Designing a minibinder against a nuclear transport factor 2 family protein

The target is a nuclear transport factor 2 family protein from Bradyrhizobium.

Target sequence: MAQEAIMNAFRRAFTGYENNDRAQLLALMDDAVVFEFPDTVPYGGRYEGLDAYKALWARLYATYYKAFDYDLKRLIDGGDHVVAEVIARAVAKTGQQLDYEQCLVFALRDGRIVHGKVHADTERLCAFLARCELL

Starting binder sequence: GLTKEQLEDAIIFAFQYFLNFDPEQIEEWKKMKSVEEVMEFVKKVSPNSSESDLEFLKSLAEQYYQ

Folding the sequences together gives this model.
Amino acid sequence: MAQEAIMNAFRRAFTGYENNDRAQLLALMDDAVVFEFPDTVPYGGRYEGLDAYKALWARLYATYYKAFDYDLKRLIDGGDHVVAEVIARAVAKTGQQLDYEQCLVFALRDGRIVHGKVHADTERLCAFLARCELL
Amino acid sequence: GLTKEQLEDAIIFAFQYFLNFDPEQIEEWKKMKSVEEVMEFVKKVSPNSSESDLEFLKSLAEQYYQ
Repeated sequence: MAQEAIMNAFRRAFTGYENNDRAQLLALMDDAVVFEFPDTVPYGGRYEGLDAYKALWARLYATYYKAFDYDLKRLIDGGDHVVAEVIARAVAKTGQQLDYEQCLVFALRDGRIVHGKVHADTERLCAFLARCELL
Repeated sequence: GLTKEQLEDAIIFAFQYFLNFDPEQIEEWKKMKSVEEVMEFVKKVSPNSSESDLEFLKSLAEQYYQ
């Protein structure tokens, strides 16, 4: 896939809830993807394989969130890496909402995401979940 | 364990984001009363769903209808 097409696919994956952002991001992932969340959040750590990543998100929607979307601030084309600077918009099970900053770093191979890592304002997220009594 | 409400949310998430179902199809699922009905519905509406997605959904439905 040409680099321009890859960058457009990332833009679609992070542009508004009308475009089904989660499904579009999942479509970019390799079956053997490794995804990492910051250790300090309740679901932090390393998730190996697309099935594990999917299972994680189903559990997050079961446990913590009614909705979790992104507002894309900047997409950086690093060739074999793509960086998405976003505002994450989390709606907790309680209905309360938090907007907080994330920087997602993706490694690419053959036009597919093979590794992803979330860097985030984890203090804001953890304080939010605590206020919602979800910790 | 997950509550029935939490399981419903996980199932809705899977329908919306794994299977790309629209709101009307999601509302139709809510009328169903068994794992078998749900799996028949999914196979009818989305016959090309991956085995992995079907197995994941079945696992949620089994917890939801127990």

However plausible they seem, all structures and binding effects here are predicted, not measured.

Q: The binder's Leu2, in a loop, rests against target Ala62, while its Tyr17, in helix 1, lies against target Asn20 and Arg22. What does L2F/Y17M do?

A: The variant is a poorer predicted binder than the starting design. It cannot be placed reliably on the target, so its contacts are unknown, and neither mutation can be blamed alone.

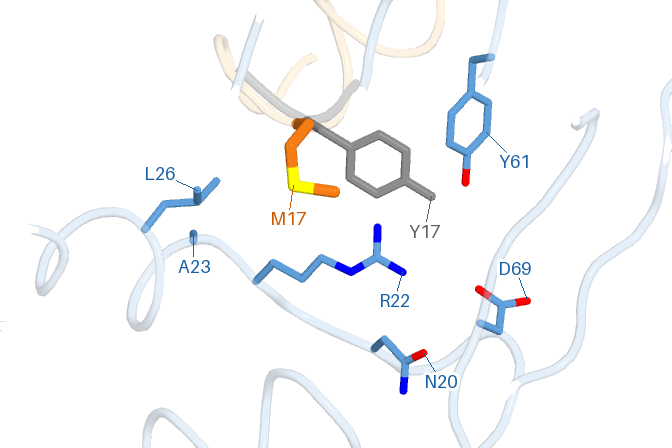
Y17M beside target Asn20 and Arg22, with the old side chain gray, the new one orange and target residues blue. The close-ups each come from a single predicted structure, whose polar contacts are dashed; only those that persist from model to model count as bonds in the text.

Q: Next to Tyr17, the binder's Phe18 contacts target Leu26 and Lys54. How does the starting design respond to Y17F/F18R?

A: It becomes less likely to bind, by the model, and its position is uncertain. Arginine may be ill suited to a spot between a hydrophobic leucine and a positive lysine, though the lost tyrosine hydroxyl could also matter.

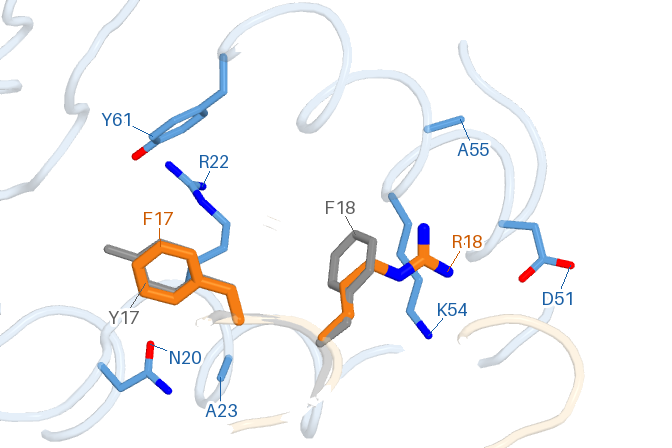
Y17F/F18R laid onto the earlier design's pose, with target Asn20, Arg22 and Lys54.

Q: The binder's Phe13, also in helix 1, sits among target Arg22, Trp57, Ala58 and Tyr61. What if it and Phe18 both become nonaromatic, through F13M/F18L?

A: This variant underperforms the starting design in silico. No dependable contacts emerge, but since both replacements are hydrophobic, greasiness alone may not substitute for a flat ring at one or both sites.

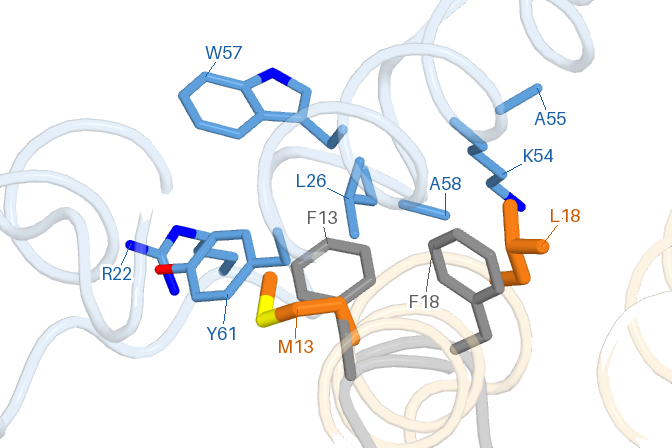
F13M/F18L with target Leu26, Lys54, Trp57 and Tyr61.

Q: F13L/Y17F/F18E changes all three of these binder rings, which lie against target Trp57, Asn20 and Leu26, respectively. How does it compare with the start?

A: It is a poorer predicted binder, with no settled placement. Glutamate could in principle pair with target Lys54, but putting a charge against target Leu26 may be costly, as may losing the ring of binder Phe13.

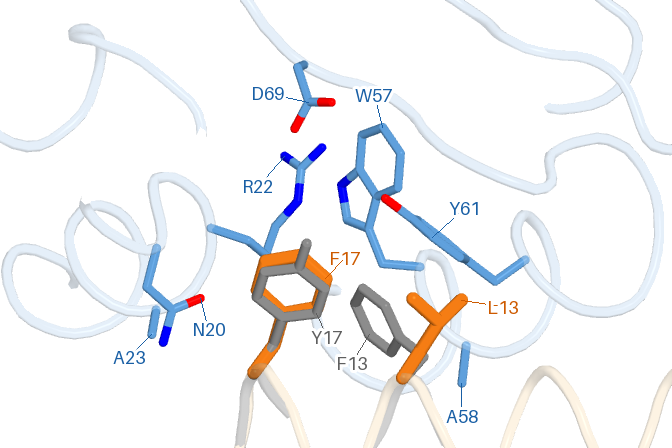
F13L and Y17F laid onto the earlier design's pose, with target Asn20, Arg22 and Trp57.

Q: The binder's Ala10, in helix 1, touches target Ala58, and its Phe56, in helix 4, covers target Ala55 and Ala58. What happens when both change along with Leu2, in L2F/A10M/F56L?

A: By the model, binding is about as likely as before, and the starting design is kept. Binder Phe2 now meets target Arg59, and binder Met10 reaches target Ala58, Arg59 and Ala62. However, the binder's Leu56 finds no lasting partner, and its Gln6 loses a hydrogen bond to the backbone of target Ala62. Gains and losses plausibly cancel.

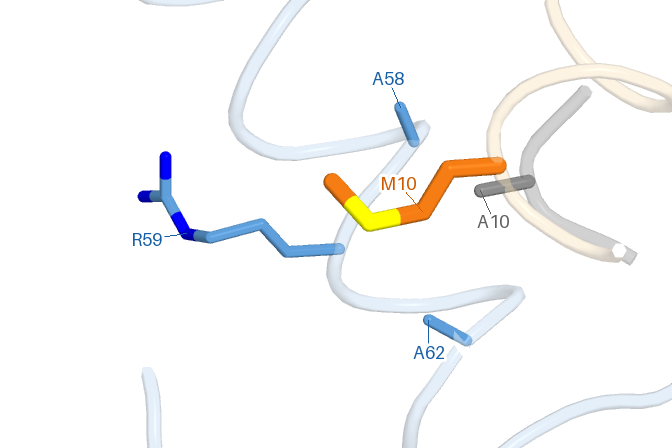
A10M with target Ala58, Arg59 and Ala62.

Q: L2F/F13Y enlarges the binder residue on target Ala62 and adds a hydroxyl to the ring beside target Trp57 and Tyr61. What follows?

A: The variant performs much like the starting design in silico and is not adopted. Its placement is unclear, so contacts cannot explain this, though keeping a similar ring at binder position 13 may make the change tolerable.

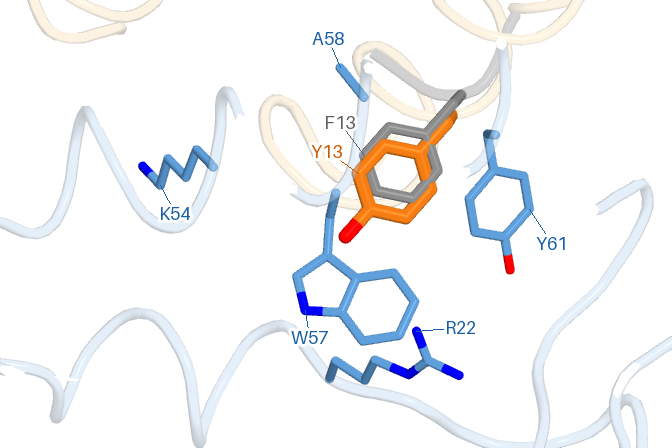
F13Y among target Arg22, Trp57, Ala58 and Tyr61.

Q: In helix 1, binder Gln6 touches target Ala62 and hydrogen bonds to its backbone, while binder Asp9 forms a salt bridge with target Lys93. What comes of Q6S/D9E?

A: The result is a poorer predicted binder than the start, without a trustworthy arrangement on the target. Polar contacts depend on reach, so serine may be too short, or glutamate may hold the same charge in a less useful place.

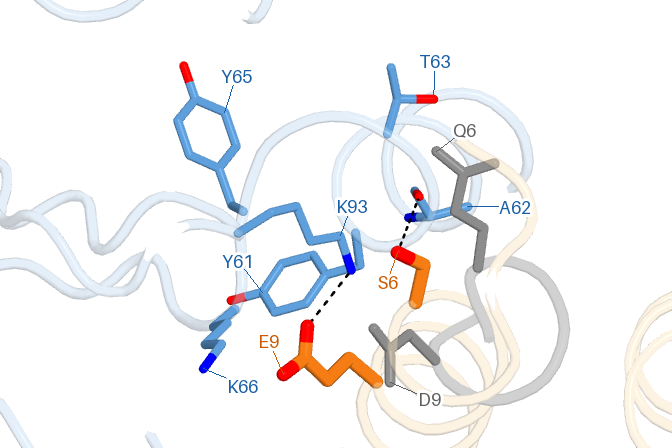
Q6S/D9E with target Ala62 and Lys93.

Q: Binder Leu2 and Gln6 share target Ala62, and binder Phe18 meets target Leu26 and Lys54. How does L2R/Q6Y/F18Y fare?

A: It underperforms the starting design in silico, and its contacts remain unresolved. Two bulkier residues might crowd the area around target Ala62, but the three effects cannot be separated.

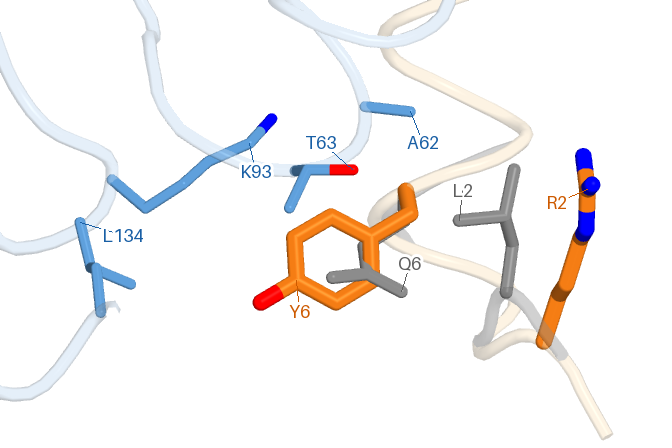
L2R and Q6Y laid onto the earlier design's pose, with target Ala62, Thr63 and Lys93.

Q: The binder's Gln16, in helix 1, only grazes target Asn20. What if it changes together with Gln6, the hydrogen bond partner of target Ala62, in Q6W/Q16R?

A: The model rates this variant less likely to bind than the start and gives it no clear position. Tryptophan may fit badly where glutamine reached the target backbone, although the added positive charge could contribute.

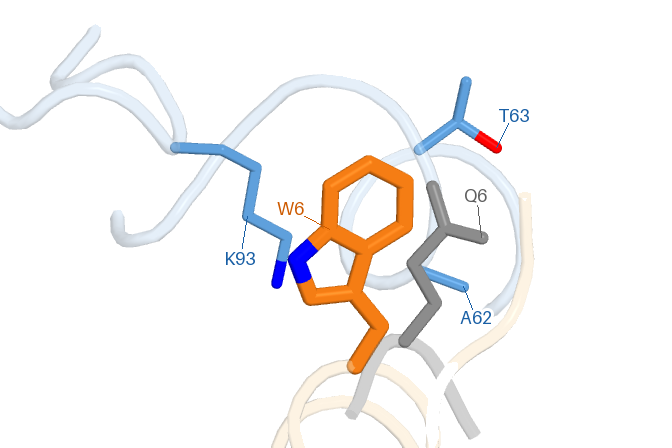
Q6W with target Ala62, Thr63 and Lys93.

Q: L2F/F13P again replaces the binder's leucine on target Ala62, now with proline in place of the ring against target Trp57 and Tyr61. What is the effect?

A: This is a poorer predicted binder, so the starting sequence remains the best design so far. No reliable complex emerges. Proline is a reasonable suspect, since it removes an aromatic surface and tends to disrupt helices, and the same L2F paired with F13Y makes little difference.

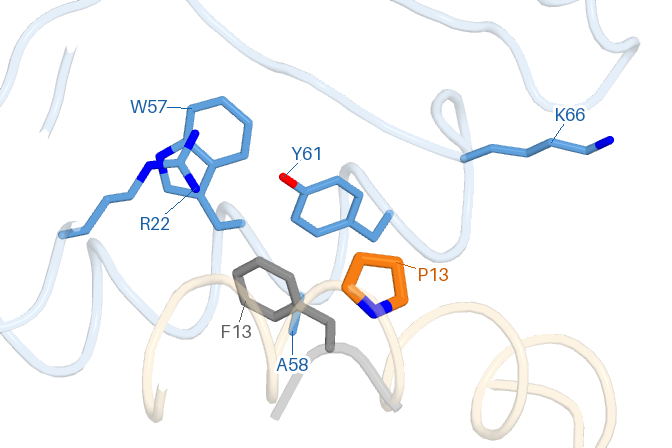
F13P with target Arg22, Trp57, Ala58 and Tyr61.

Q: Binder Phe18 lies against target Leu26 and Lys54, and binder Phe56 against target Ala55 and Ala58. What does F18Y/F56L bring?

A: It outperforms the start in silico by a wide margin and becomes the best design so far. Binder Tyr18 keeps both earlier contacts and adds a hydrogen bond to the backbone of target Lys54, while binder Leu56 settles against target Lys54 and Ala55. The hydroxyl plausibly anchors the ring without sacrificing its packing. Still, each mutation has already appeared in another combination that brought no gain, so the credit belongs to the pair.

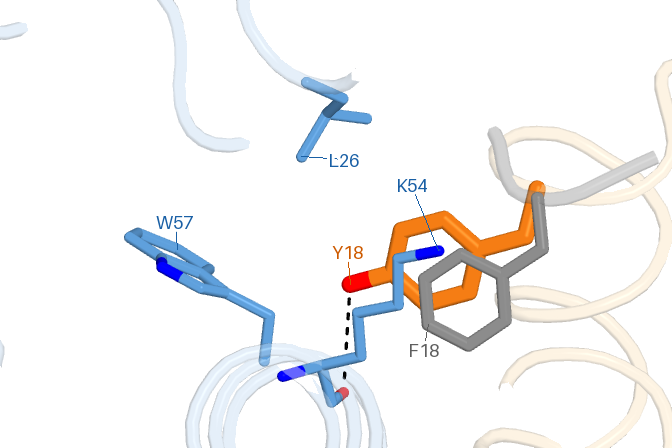
F18Y with target Leu26, Lys54 and Trp57.

Q: In this new design, binder Leu7 in helix 1 and Leu54 in helix 4 make no sustained target contact, and the binder's loop residue Ser50 just brushes target Lys54. What about L7A/S50K/L54A?

A: The variant is a better predicted binder, and all three mutations carry forward. Neither alanine engages the target, binder Lys50 sits near the like charge of target Lys54, and binder Leu56 loses its contact with that target lysine. These contacts do not explain the gain.

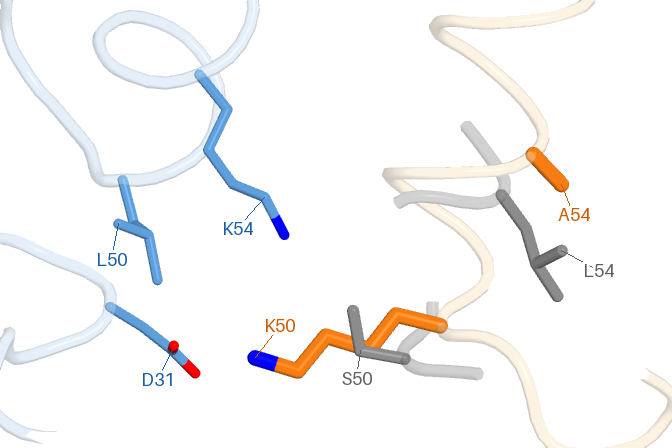
S50K and L54A with target Asp31, Leu50 and Lys54.

Q: F13L/K50I removes the binder's positive charge near target Lys54, along with its ring against target Trp57 and Tyr61. How does it compare with the best design so far?

A: It is far less likely to bind, by the model, and cannot be positioned with confidence. Any relief of repulsion may be outweighed by losing the ring, or the binder's lysine may be more useful than it looks.

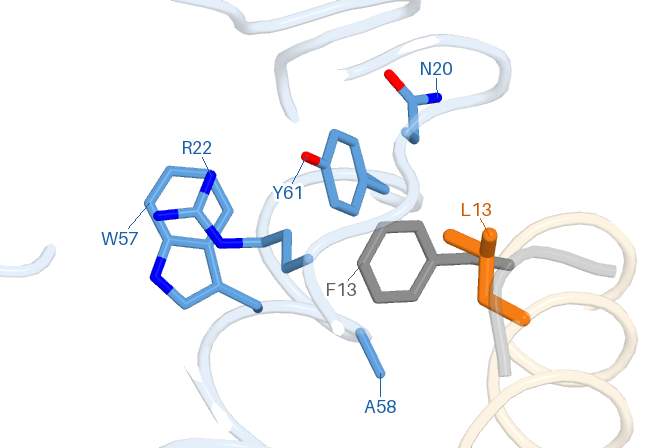
F13L with target Arg22, Trp57, Ala58 and Tyr61.

Q: In helix 4, binder Asp53 forms a salt bridge with target Lys54, and binder Leu56 touches target Ala55. What happens with D53E/L56V?

A: The variant badly underperforms the best design so far in silico, leaving its contacts uncertain. Charge and hydrophobic character are preserved, which suggests that geometry matters: glutamate may misalign the bridge, and valine is shorter and less comfortable in a helix.

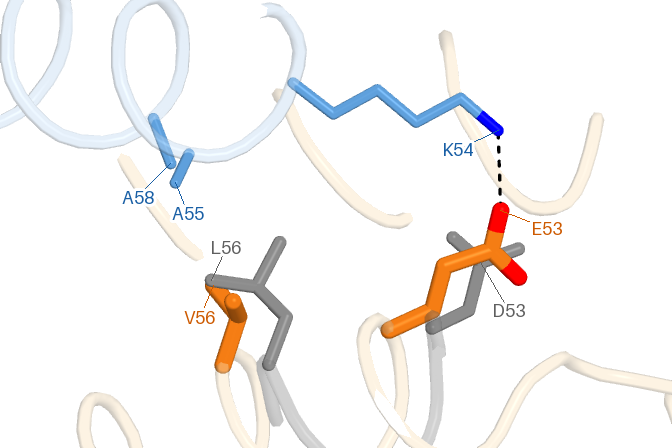
D53E/L56V with target Lys54, Ala55 and Ala58.

Q: Binder Asp9 pairs with target Lys93, while binder Tyr18 meets target Leu26 and Lys54. What if they trade identities, in D9Y/Y18D?

A: The swap gives a far poorer predicted binder with no dependable placement, and it is dropped. Tyrosine cannot form the salt bridge, and aspartate lacks the ring's surface and reach, so both sites probably suffer.

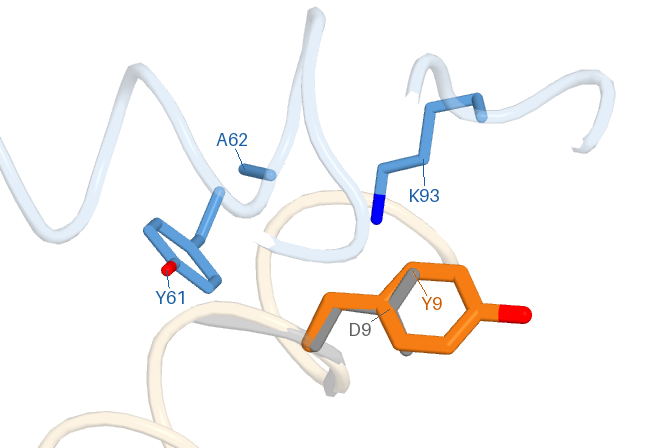
D9Y laid onto the earlier design's pose, with target Tyr61, Ala62 and Lys93.

Q: Binder Ala10 and Phe13 both contact target Ala58, with the ring also meeting target Arg22, Trp57 and Tyr61. What does enlarging both through A10I/F13W do?

A: Binding becomes much less likely, by the model, than for the best design so far. The arrangement is unresolved, but two larger side chains a helical turn apart may overfill the space around target Ala58.

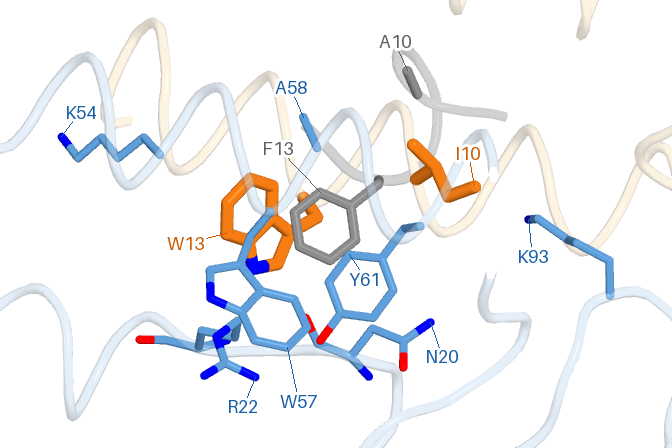
A10I/F13W with target Arg22, Trp57, Ala58 and Tyr61.

Q: In helix 1, binder Glu5 has no regular target partner, and binder Tyr17 still lies against target Asn20 and Arg22. What results from E5D/Y17N?

A: It outperforms the best design so far in silico and takes its place. Binder Asp5 likewise has no regular partner, and binder Asn17 only skims target Asn20, Arg22, Ala23 and Leu26. The ring appears dispensable in this setting, though the contacts offer no clear reason for the improvement.

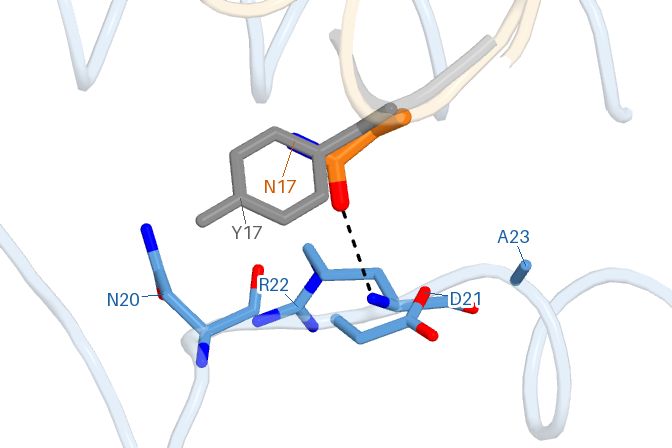
Y17N with target Asn20, Arg22 and Ala23.

The best design overall carries E5D/L7A/Y17N/F18Y/S50K/L54A/F56L and is a far better predicted binder than the start, with a confidently modelled interface.

Final binder sequence: GLTKDQAEDAIIFAFQNYLNFDPEQIEEWKKMKSVEEVMEFVKKVSPNSKESDAELLKSLAEQYYQ

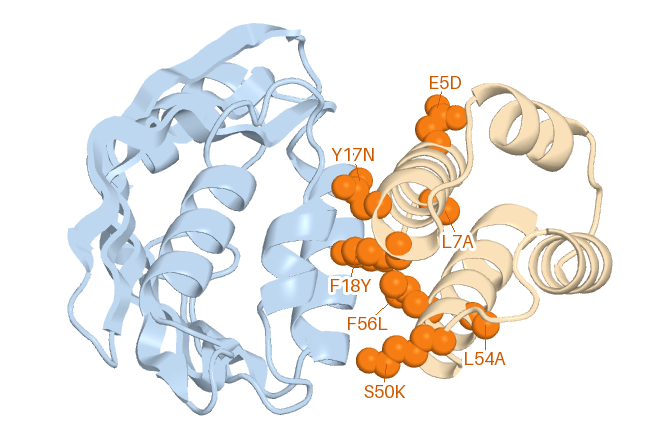
The whole final complex, with the target pale blue, the binder pale orange and side chains that differ from the start as orange spheres.

For this target, the predictions favor two aromatic anchors on the binder's helix 1: Phe13 among target Arg22, Trp57, Ala58 and Tyr61, and Tyr18 against target Leu26 and Lys54, hydrogen bonded to the latter's backbone. Modest side chains cover the target's alanines, with binder Leu2 and Gln6 on Ala62, binder Ala10 on Ala58 and binder Leu56 on Ala55.

Around that core, the predictions favor complementary polar groups. Binder Asp9 and Asp53 pair with target Lys93 and Lys54, respectively, and binder Ser52 hydrogen bonds to target Asp51. In the final model, binder Lys50 forms salt bridges with target Asp31 and Asp51, despite remaining near target Lys54.

The predictions disfavor variants with a nonaromatic residue at binder position 13 or 18, a replacement for Gln6, an altered Asp9 or Asp53, or added bulk at positions 10 and 13 together. Because every variant combines mutations, these cautions apply more firmly to the combinations than to any single residue.